Fitting a nanobody to an aromatic and acidic surface on a phosphoesterase

A protein surface that mixes exposed aromatic rings, acidic side chains and open backbone poses a problem of competing demands. The rings favor burial, the acids resist losing their water, and the backbone needs hydrogen-bond partners in precise positions. The site considered here, on a phosphoesterase from a Planctomycetota bacterium, had all of these features, and the binder was a nanobody of 113 residues. All structures and binding effects described below were predicted by computation, and none came from an experiment.

Target sequence, possibly one domain of the enzyme: MEFVWVVPRSALFPEATPNGFLALEADQLESKLLGPARDEGFFIERRYAETHPEFKQPIPYVAICQEDKVLCLTRLSTQGEKRLHGKKSIGVGGHINPCDQSDGDIFANACHRELHEELILPSDAVLLLTPVGIINDDTSAVGAVHLGLVYRLDASQLNVSIRETDAMAGEFQTLTDLRSLASSPESSFETWSSFLLTSGVLELQTS

Starting nanobody: QVQLQESGGGLVQAGGSLRLSCAASGNINSDGQVGWYRQAPGKEREFVAAIKSNGRSFYADSVKGRFTISRDNAKNTVYLQMNSLKPEDTAVYYCASDWYTYWGQGTQVTVSS

Structure prediction before any mutation:
């Protein structure tokens, strides 16, 4: 059985429910969402969570930044088809797991675990994570059960590489190029990455 | 090591009530979560209710308004009060604690029409 961390929708959105990316400063994100989420969050079995949108699964979603560039990830497709590349993403993350409920902050613990699972980072590196907002998309069944917790990682002083290069390609690209790709009719970005890229939030952040 | 023991199951007519108990033989983590799950014949185990150490409780939609989870920390025990029971509530009821590392053996609840 797999257990995932969830928060009742009513605890996250007591008023109007946003759709798309919502920029929030760190203290607003903390007081309006992260604080209430810690108080109301609990673990349930994943299969139940995936079919019950009255619970939201918070998902750390970390953009890896070096100056004006962001790490763009592409899942590599299996052979036997003419397509060579899968969906593109600029966010690293996943479900919050029971192991993240250790000493410290559950959201930070989940970010660190997911970052080290997907990327090769120095084990003693200080990860400078800045929360920048949330992503909500109730227009799909998958989106309705999830909530993106968006962070920016300043990786300008870090060596970053992909852990499983057979499954994933990664390249730092300028935000200008990435936004252009995301706006193309032939865009292959996943929905959350498109929300984040078109928001402009990553282009003007210095802290 | 923690051992969990469910009790209070039995046969009851529809509309009736039962109170399940989950007693722990060791200290349950004070920041931990205790949950009730159930498994009907031929079905997978499903979420029923959970209670956190801060007293917040959560329920599956199918039992909300009919079931109440509570805990008595002095007795190291969690309860599930089940009212307005329906035949579809028939299942083996399990309690779990410590991030679902420890599970009880289960107690049978049978609701007759």
């Amino acid at each position: 059985m797999e257990f995932v961390w969830v928060v009742p929708r009513s605890a996250l959105f007591p008023e109007a429910t946003p759709n798309g990316f919502l920029a929030l400063e760190a203290d607003q994100l903390e007081s309006k969402l992260l604080g209430p989420a810690r108080d109301e969050g609990f673990f349930i079995e994943r299969r139940y969570a995936e079919t019950h949108p009255e619970f939201k699964q918070p998902i750390p979603y970390v953009a890896i930044c070096q100056e004006d560039k962001v790490l763009c990830l592409t899942r590599l497709s299996t052979q036997g088809e003419k397509r060579l590349h899968g969906k593109k993403s600029i966010g690293v993350g996943g479900h919050i797991n029971p192991c993240d409920q250790s000493d410290g902050d559950i959201f930070a613990n989940a970010c660190h675990r997911e970052l080290h699972e997907e990327l090769i980072l120095p084990s003693d590196a200080v990860l400078l994570l800045t929360p920048v907002g949330i992503i909500n998309d109730d227009t799909s069944a998958v989106g309705a059960v999830h909530l993106g917790l968006v962070y920016r990682l300043d990786a300008s002083q870090l060596n970053v590489s992909i852990r499983e290069t057979d499954a994933m390609a990664g390249e730092f690209q300028t935000l200008t190029d990435l936004r252009s790709l995301a706006s193309s009719p032939e865009s292959s970005f996943e929905t959350w990455s498109s929300f984040l890229l078109t928001s402009g939030v990553l282009e003007l952040q210095t802290s | 090591q923690v051992q969990l023991q469910e009790s209070g199951g039995g046969l009851v007519q529809a509309g009736g009530s039962l109170r399940l108990s989950c007693a722990a033989s060791g200290n349950i983590n004070s920041d931990g979560q205790v949950g009730w799950y159930r498994q009907a014949p031929g079905k997978e185990r499903e979420f029923v209710a959970a209670i956190k150490s801060n007293g917040r409780s959560f329920y599956a939609d199918s039992v909300k308004g009919r079931f109440t989870i509570s805990r008595d920390n002095a007795k190291n025990t969690v309860y599930l009060q089940m009212n307005s029971l329906k035949p579809e509530d028939t299942a083996v009821y399990y309690c779990a604690s410590d991030w679902y590392t420890y599970w009880g053996q289960g107690t049978q609840v049978t609701v007759s029409s």

Residues are numbered sequentially along each chain, with no antibody numbering scheme. The site centered on a target strand running from F42 to E45, preceded by G41 and a helical stretch containing R38, D39 and E40. The nanobody met it with all three CDR loops and with its framework, where Y37 hydrogen-bonded to the backbone of target E45, F47 lay against target F42, I44 and Y48, and E44 formed a salt bridge with target R47. A script chose the replacements, and each step was built on and compared with the running best, initially the starting nanobody.

Step 1 combined Q33M, R56N and Y100H in the binder. Q33 in CDR1 had rested on target F42, and Y100 in CDR3 on target F3 and F43, and both had hydrogen-bonded to the F43 backbone. R56 in CDR2 had formed a salt bridge with target E40. The combination was predicted to diminish binding greatly. No reliable placement on the target emerged. Disturbing both partners of the F43 backbone may have been costly, but the three replacements could not be judged separately.

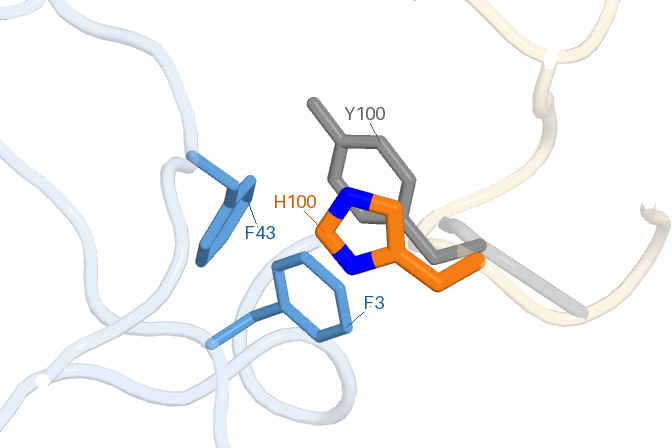
Y100H near target F3 and F43, with the variant overlaid on the earlier design's pose; in the close-ups the old side chain is gray, the new one orange and the target's residues blue. These views use one predicted model apiece and draw its polar contacts as dashes; the text goes by what most predictions agree on, which may be fewer bonds.

Step 2 made K52L, R56H and F58K, all in CDR2. K52 had hydrogen-bonded to the backbone of target R38, D39 and G41, R56 had paired with E40, and F58 had lain against P8, E40 and F42. Together they were predicted to diminish binding sharply, and the complex could not be modelled with confidence. Leucine has no side-chain hydrogen-bond donor, and lysine at 58 would bring a charge to a largely nonpolar patch, so there was more than one plausible cause.

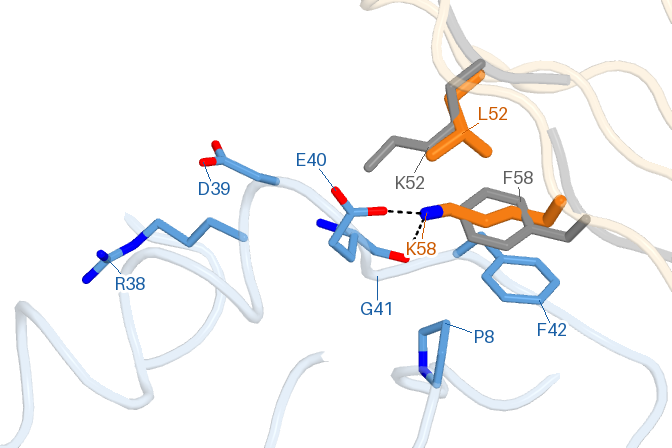
K52L and F58K, shown with target P8, R38, D39, E40, G41 and F42.

Step 3 tested F58Y alone, adding a hydroxyl to the ring that touched target P8, E40 and F42. Predicted binding was essentially unchanged, and the starting design remained the running best. Tyrosine kept those contacts and added a hydrogen bond to the E40 backbone. A new hydrogen bond replaces bonds that both partners had made with water, which may be why this one brought no clear gain.

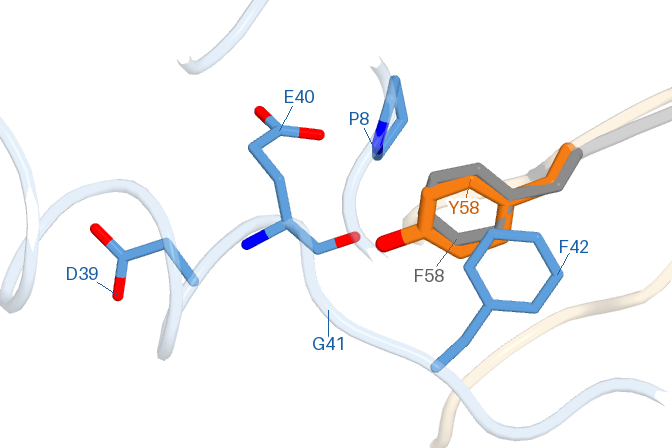
F58Y among target P8, D39, E40, G41 and F42.

Step 4 paired K52S with F58I, changing the lysine that reached the target backbone around G41 and the ring beside target P8 and F42. This pair was predicted to diminish binding severely, and it left the binding pose uncertain. Serine was probably too short to span the same distance, and branched isoleucine lacks a flat face, though either or both could have been responsible.

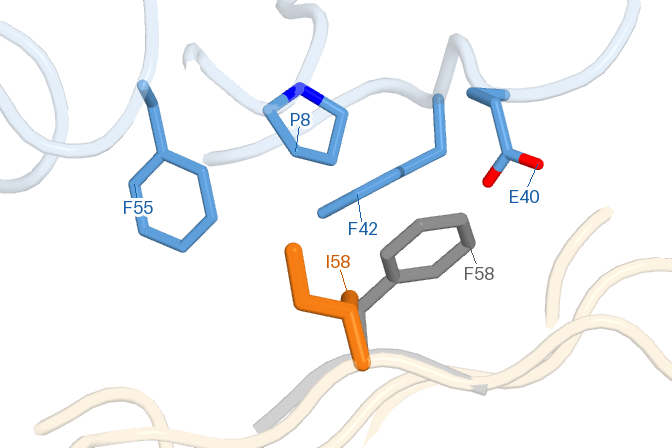
F58I beside target P8, E40, F42 and F55.

In step 5 the replacements were Q33W, R56N and F58L. The old residues had supplied, respectively, a hydrogen bond to the backbone of target F43, the salt bridge to E40, and ring contact with P8 and F42. The variant was predicted to diminish binding by a wide margin. With no dependable model of the complex, crowding by tryptophan could not be told apart from loss of the charge or the ring.

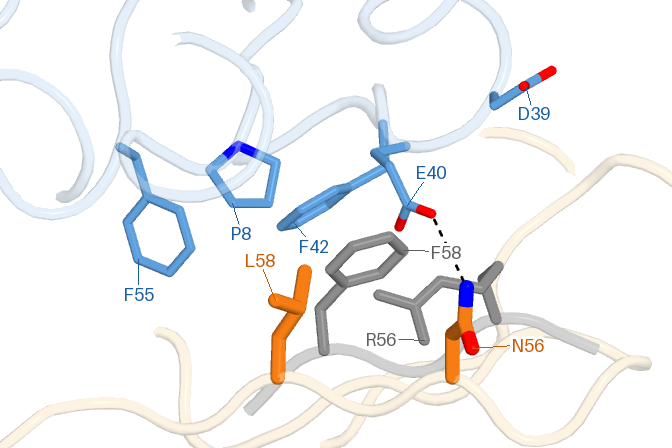
F58L and R56N, with target P8, D39, E40, F42 and F55.

Step 6 introduced only R56L, replacing the arginine that lay along target E40 and paired with its charge. The replacement was predicted to boost binding, and the variant became the running best. Leucine still touched E40, without a salt bridge, and binder Y37 gained contact with target M1. Exposed salt bridges often contribute little because water competes for both charges, so nonpolar contact may have served as well here. The contacts did not fully explain the gain.

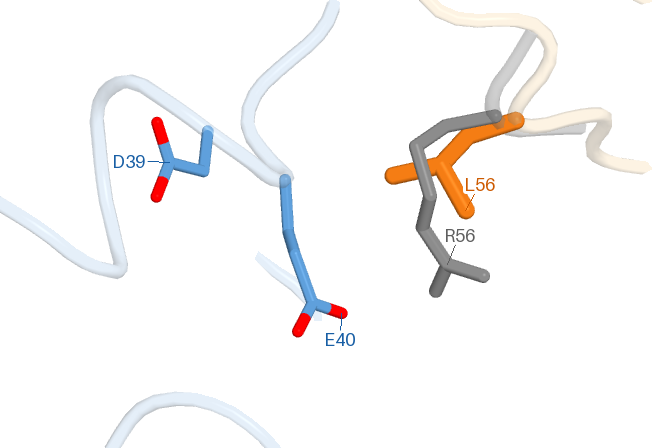
R56L next to target D39 and E40.

Step 7, now with L56 in place, tried F58P at the ring touching target P8 and F42. Proline was predicted to diminish binding greatly, and no convincing pose was found. It removes both the aromatic ring and a backbone NH, so it may have disturbed the shape of CDR2 as well as the contact.

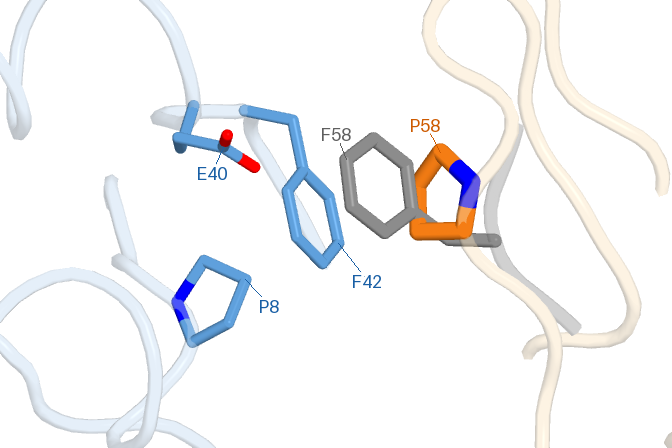
F58P with target P8, E40 and F42.

Step 8 exchanged the same phenylalanine, still against target P8 and F42, through F58N. This too was predicted to diminish binding strongly, with the nanobody's placement unresolved. Because tyrosine had been tolerated, some polarity was acceptable at this position, and the likelier trouble was that a small amide could not cover the surface as a ring did.

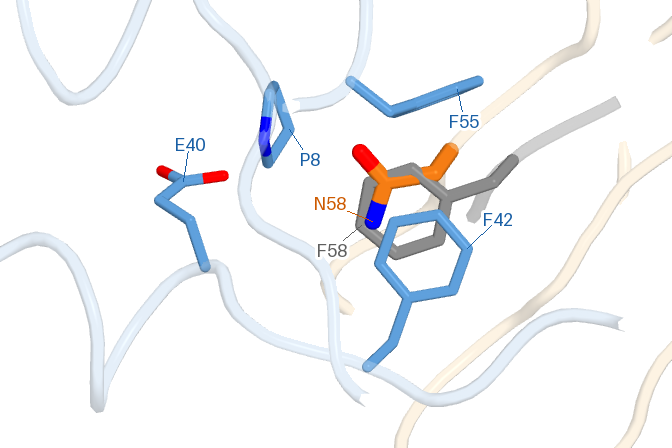
F58N near target P8, E40, F42 and F55.

Step 9 made K52Q alone, at the lysine bonded to the backbone of target R38, D39 and G41. The change was predicted to diminish binding drastically, and no trustworthy complex was obtained. Backbone carbonyls at the end of a helix carry partial negative charge and suit an ammonium group. Glutamine can donate hydrogen bonds but is shorter and neutral, which suggested that reach, charge or both mattered.

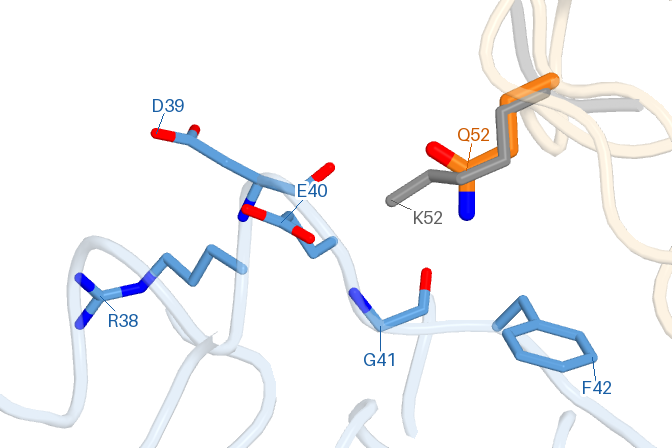
K52Q by target R38, D39, E40, G41 and F42, with the variant overlaid on the earlier design's pose.

Step 10 brought together G32T, F58P and W99Y. G32 in CDR1 had made no consistent contact with the target, F58 had touched P8 and F42, and W99 in CDR3 had lain against F43, P98 and Q101. The set was predicted to diminish binding heavily. T32 remained uninvolved, P58 reached only F42, and Y99 merely grazed P98 and Q101. Binder E46 gained contact with target Y48, while A60 and D61 lost theirs and Y37 left target M1. Since F58P had been damaging alone, this result said little about the other two replacements.

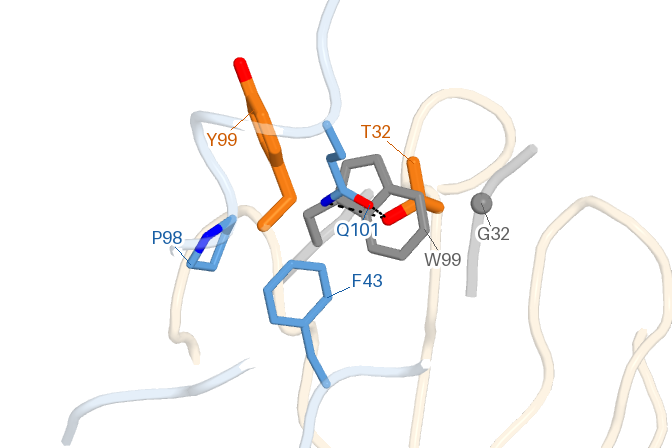
W99Y and G32T, shown with target F43, P98 and Q101.

Step 11 put a flexible, nonpolar chain in place of the ring against target P8 and F42, through F58M. It was predicted to diminish binding substantially. Methionine touched target V6 and F55 as well as P8 and F42, and binder L56 reached F42. However, binder Y37 lost its packing against target E45, K52 its packing against G41, and N54 a hydrogen bond to the D39 backbone. Hydrophobicity alone seemed insufficient, and a rigid ring may have helped seat the surrounding residues.

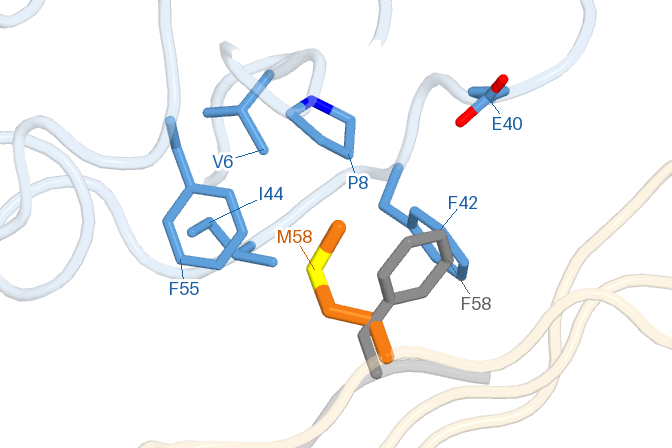
F58M among target V6, P8, E40, F42, I44 and F55.

Step 12 isolated W99Y, at the tryptophan spanning target F43, P98 and Q101. On its own it was predicted to boost binding, and it joined L56 in the running best. Tyrosine kept F43 and Q101 and gave up P98. The smaller ring may have fitted more comfortably beside F43, although the contacts did not show why. The same replacement had been part of step 10, a reminder that a poor combination can conceal a useful change.

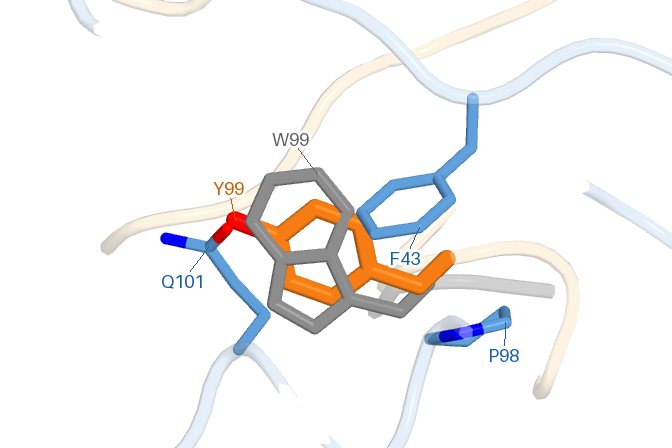
W99Y against target F43, P98 and Q101.

Step 13 combined Q33E with L56R, a return to arginine. Q33 had touched target F42 and F43 and hydrogen-bonded to the F43 backbone, and L56 had touched E40. The pair was predicted to boost binding and was carried forward with Y99. E33 kept the F42 contact and the backbone bond, while R56 restored the salt bridge to E40 and also touched D39. A carboxylate is a strong acceptor for a backbone NH, which may have helped. Neither replacement could be credited alone, and in light of step 6, the preference at 56 may have depended on the rest of the design.

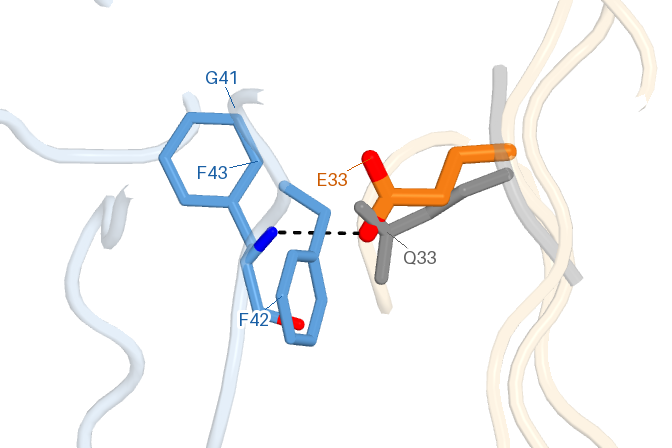
Q33E beside target G41, F42 and F43.

Step 14 made E33T and F58M. The glutamate had touched target F42 and bonded to the F43 backbone, and the phenylalanine had met P8, E40 and F42. These replacements were predicted to diminish binding greatly. T33 only brushed F42 and lacked the backbone bond, while M58 again extended to V6 and F55. Binder R56 gained a salt bridge to target D39 and D61 touched target E54, but binder Y37, F47 and K52 lost packing against M1, F42 and G41, respectively. Methionine had already been harmful alone, so the cost of the shorter threonine stayed uncertain.

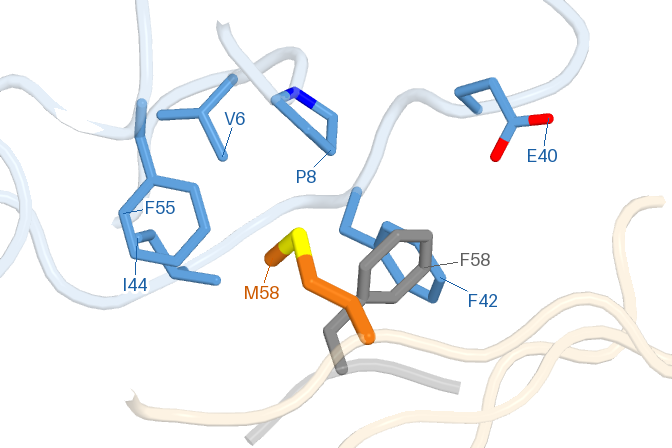
F58M with target V6, P8, E40, F42, I44 and F55.

Step 15 introduced V34N, F58H and Y99F. V34 in CDR1 had no lasting contact with the target, F58 had touched P8, E40 and F42, and Y99 had touched F43 and Q101. The trio was predicted to boost binding, and all three entered the running best. N34 stayed off the target, F99 kept the tyrosine's contacts, and H58 kept the phenylalanine's while hydrogen-bonding to the E40 backbone. Binder K52 traded its bond to the D39 backbone for packing against E40. Both contacting positions remained aromatic, in keeping with earlier steps, but the source of the gain was unresolved, especially as a similar bond from Y58 had made no clear difference.

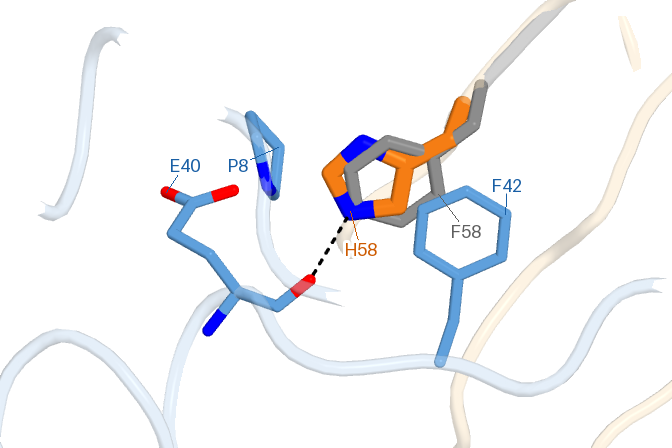
F58H near target P8, E40 and F42.

Step 16 tested Y100E, at the tyrosine that lay against target F3 and F43 and bonded to the F43 backbone. Glutamate was predicted to diminish binding sharply. It retained only the F3 contact, and binder Y37 and W103 lost packing against target E45 and M1, respectively. The position apparently needed tyrosine's large ring, its hydrogen bond or both, and a charge between phenylalanines was probably costly to bury.

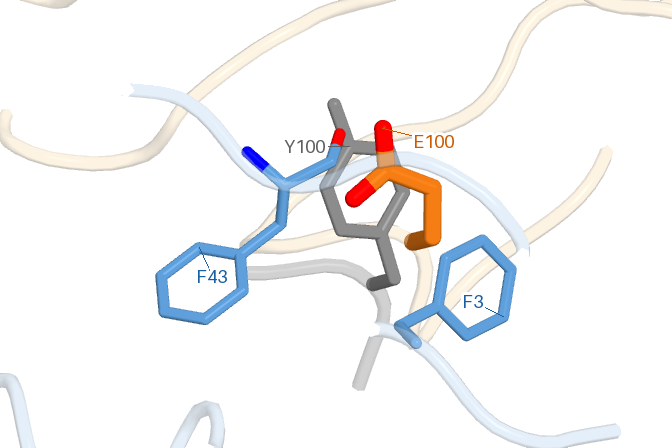
Y100E with target F3 and F43.

Step 17 combined E33S, R56L and F99M. E33 had engaged target F42 and the F43 backbone, R56 had touched D39 and paired with E40, and F99 had rested on F43 and Q101. The combination was predicted to diminish binding greatly. S33 hardly reached F42, L56 touched only E40, and M99 left its partners for a faint contact with P98. Binder K52 regained its bond to the D39 backbone and lost its packing against E40. Because leucine at 56 had once helped, the lost contacts at 33 and 99 were the likelier causes, though neither was isolated.

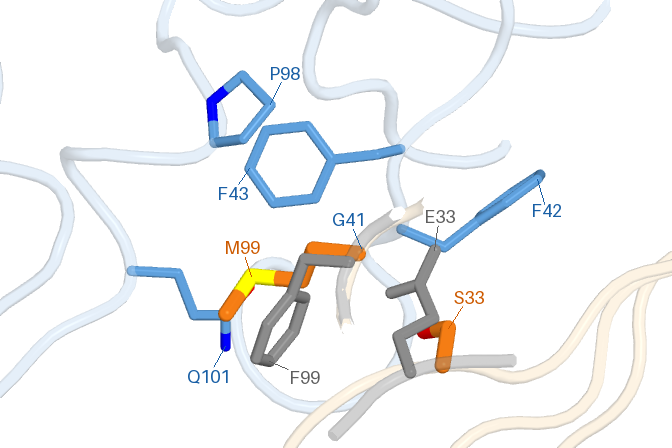
F99M and E33S, shown with target G41, F42, F43, P98 and Q101.

Step 18 made R56K, at the arginine touching target D39 and forming a salt bridge with E40. The exchange was predicted to leave binding about the same, so arginine was retained. Lysine formed salt bridges with both acids, and binder N54 gained a hydrogen bond to D39. As in step 6, salt bridges at this position were a poor guide to the outcome, perhaps because they were exposed to water.

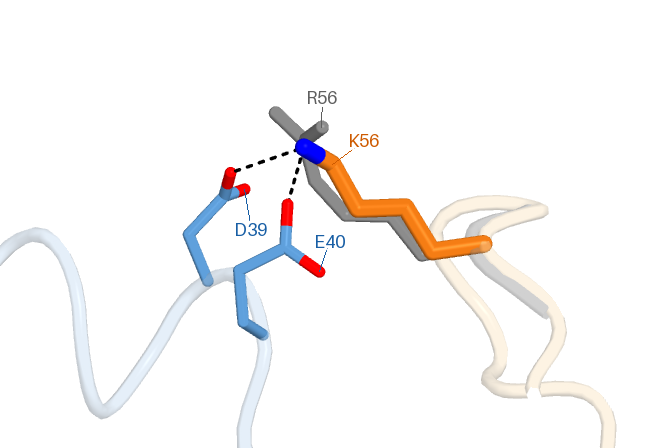
R56K beside target D39 and E40.

The best design overall came from step 15 and differed from the start by Q33E, V34N, F58H and W99F. Together these were predicted to boost binding greatly over the starting nanobody, and the interface was modelled with confidence.

Final nanobody: QVQLQESGGGLVQAGGSLRLSCAASGNINSDGENGWYRQAPGKEREFVAAIKSNGRSHYADSVKGRFTISRDNAKNTVYLQMNSLKPEDTAVYYCASDFYTYWGQGTQVTVSS

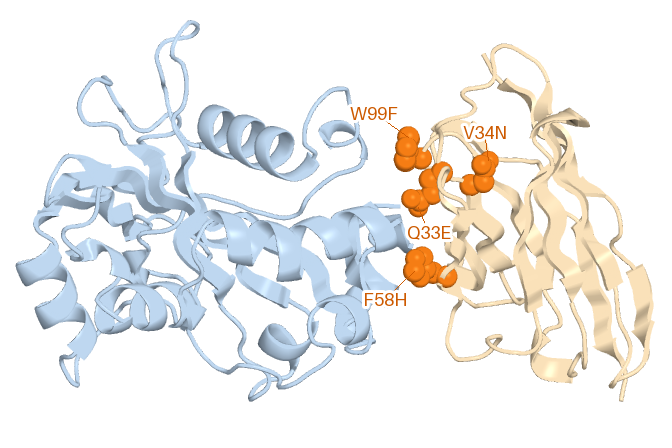
The whole final complex, with the target pale blue, the binder pale orange and the side chains that differ from the start as orange spheres.

For this target, the predictions favored a binder that covered the exposed phenylalanines and satisfied the backbone beside them. They favored lysine at binder position 52 for the backbone around target R38 and G41, and a flat aromatic ring at 58 against P8 and F42, whether phenylalanine, tyrosine or histidine. Around target F43 they favored tyrosine at 100, a single aromatic ring at 99, and glutamate or glutamine at 33, long enough to reach the backbone. Position 56, beside the target's acids, was more permissive, accepting arginine, lysine or leucine in the settings described. The binder's framework residues Y37, E44, R45, F47 and W103 also carried the interface, but were never varied. The predictions argued against a nonaromatic residue at 58, a neutral one at 52 and an acid at 100. Less firmly, since they appeared only in combinations, they also disfavored short side chains at 33 and methionine at 99.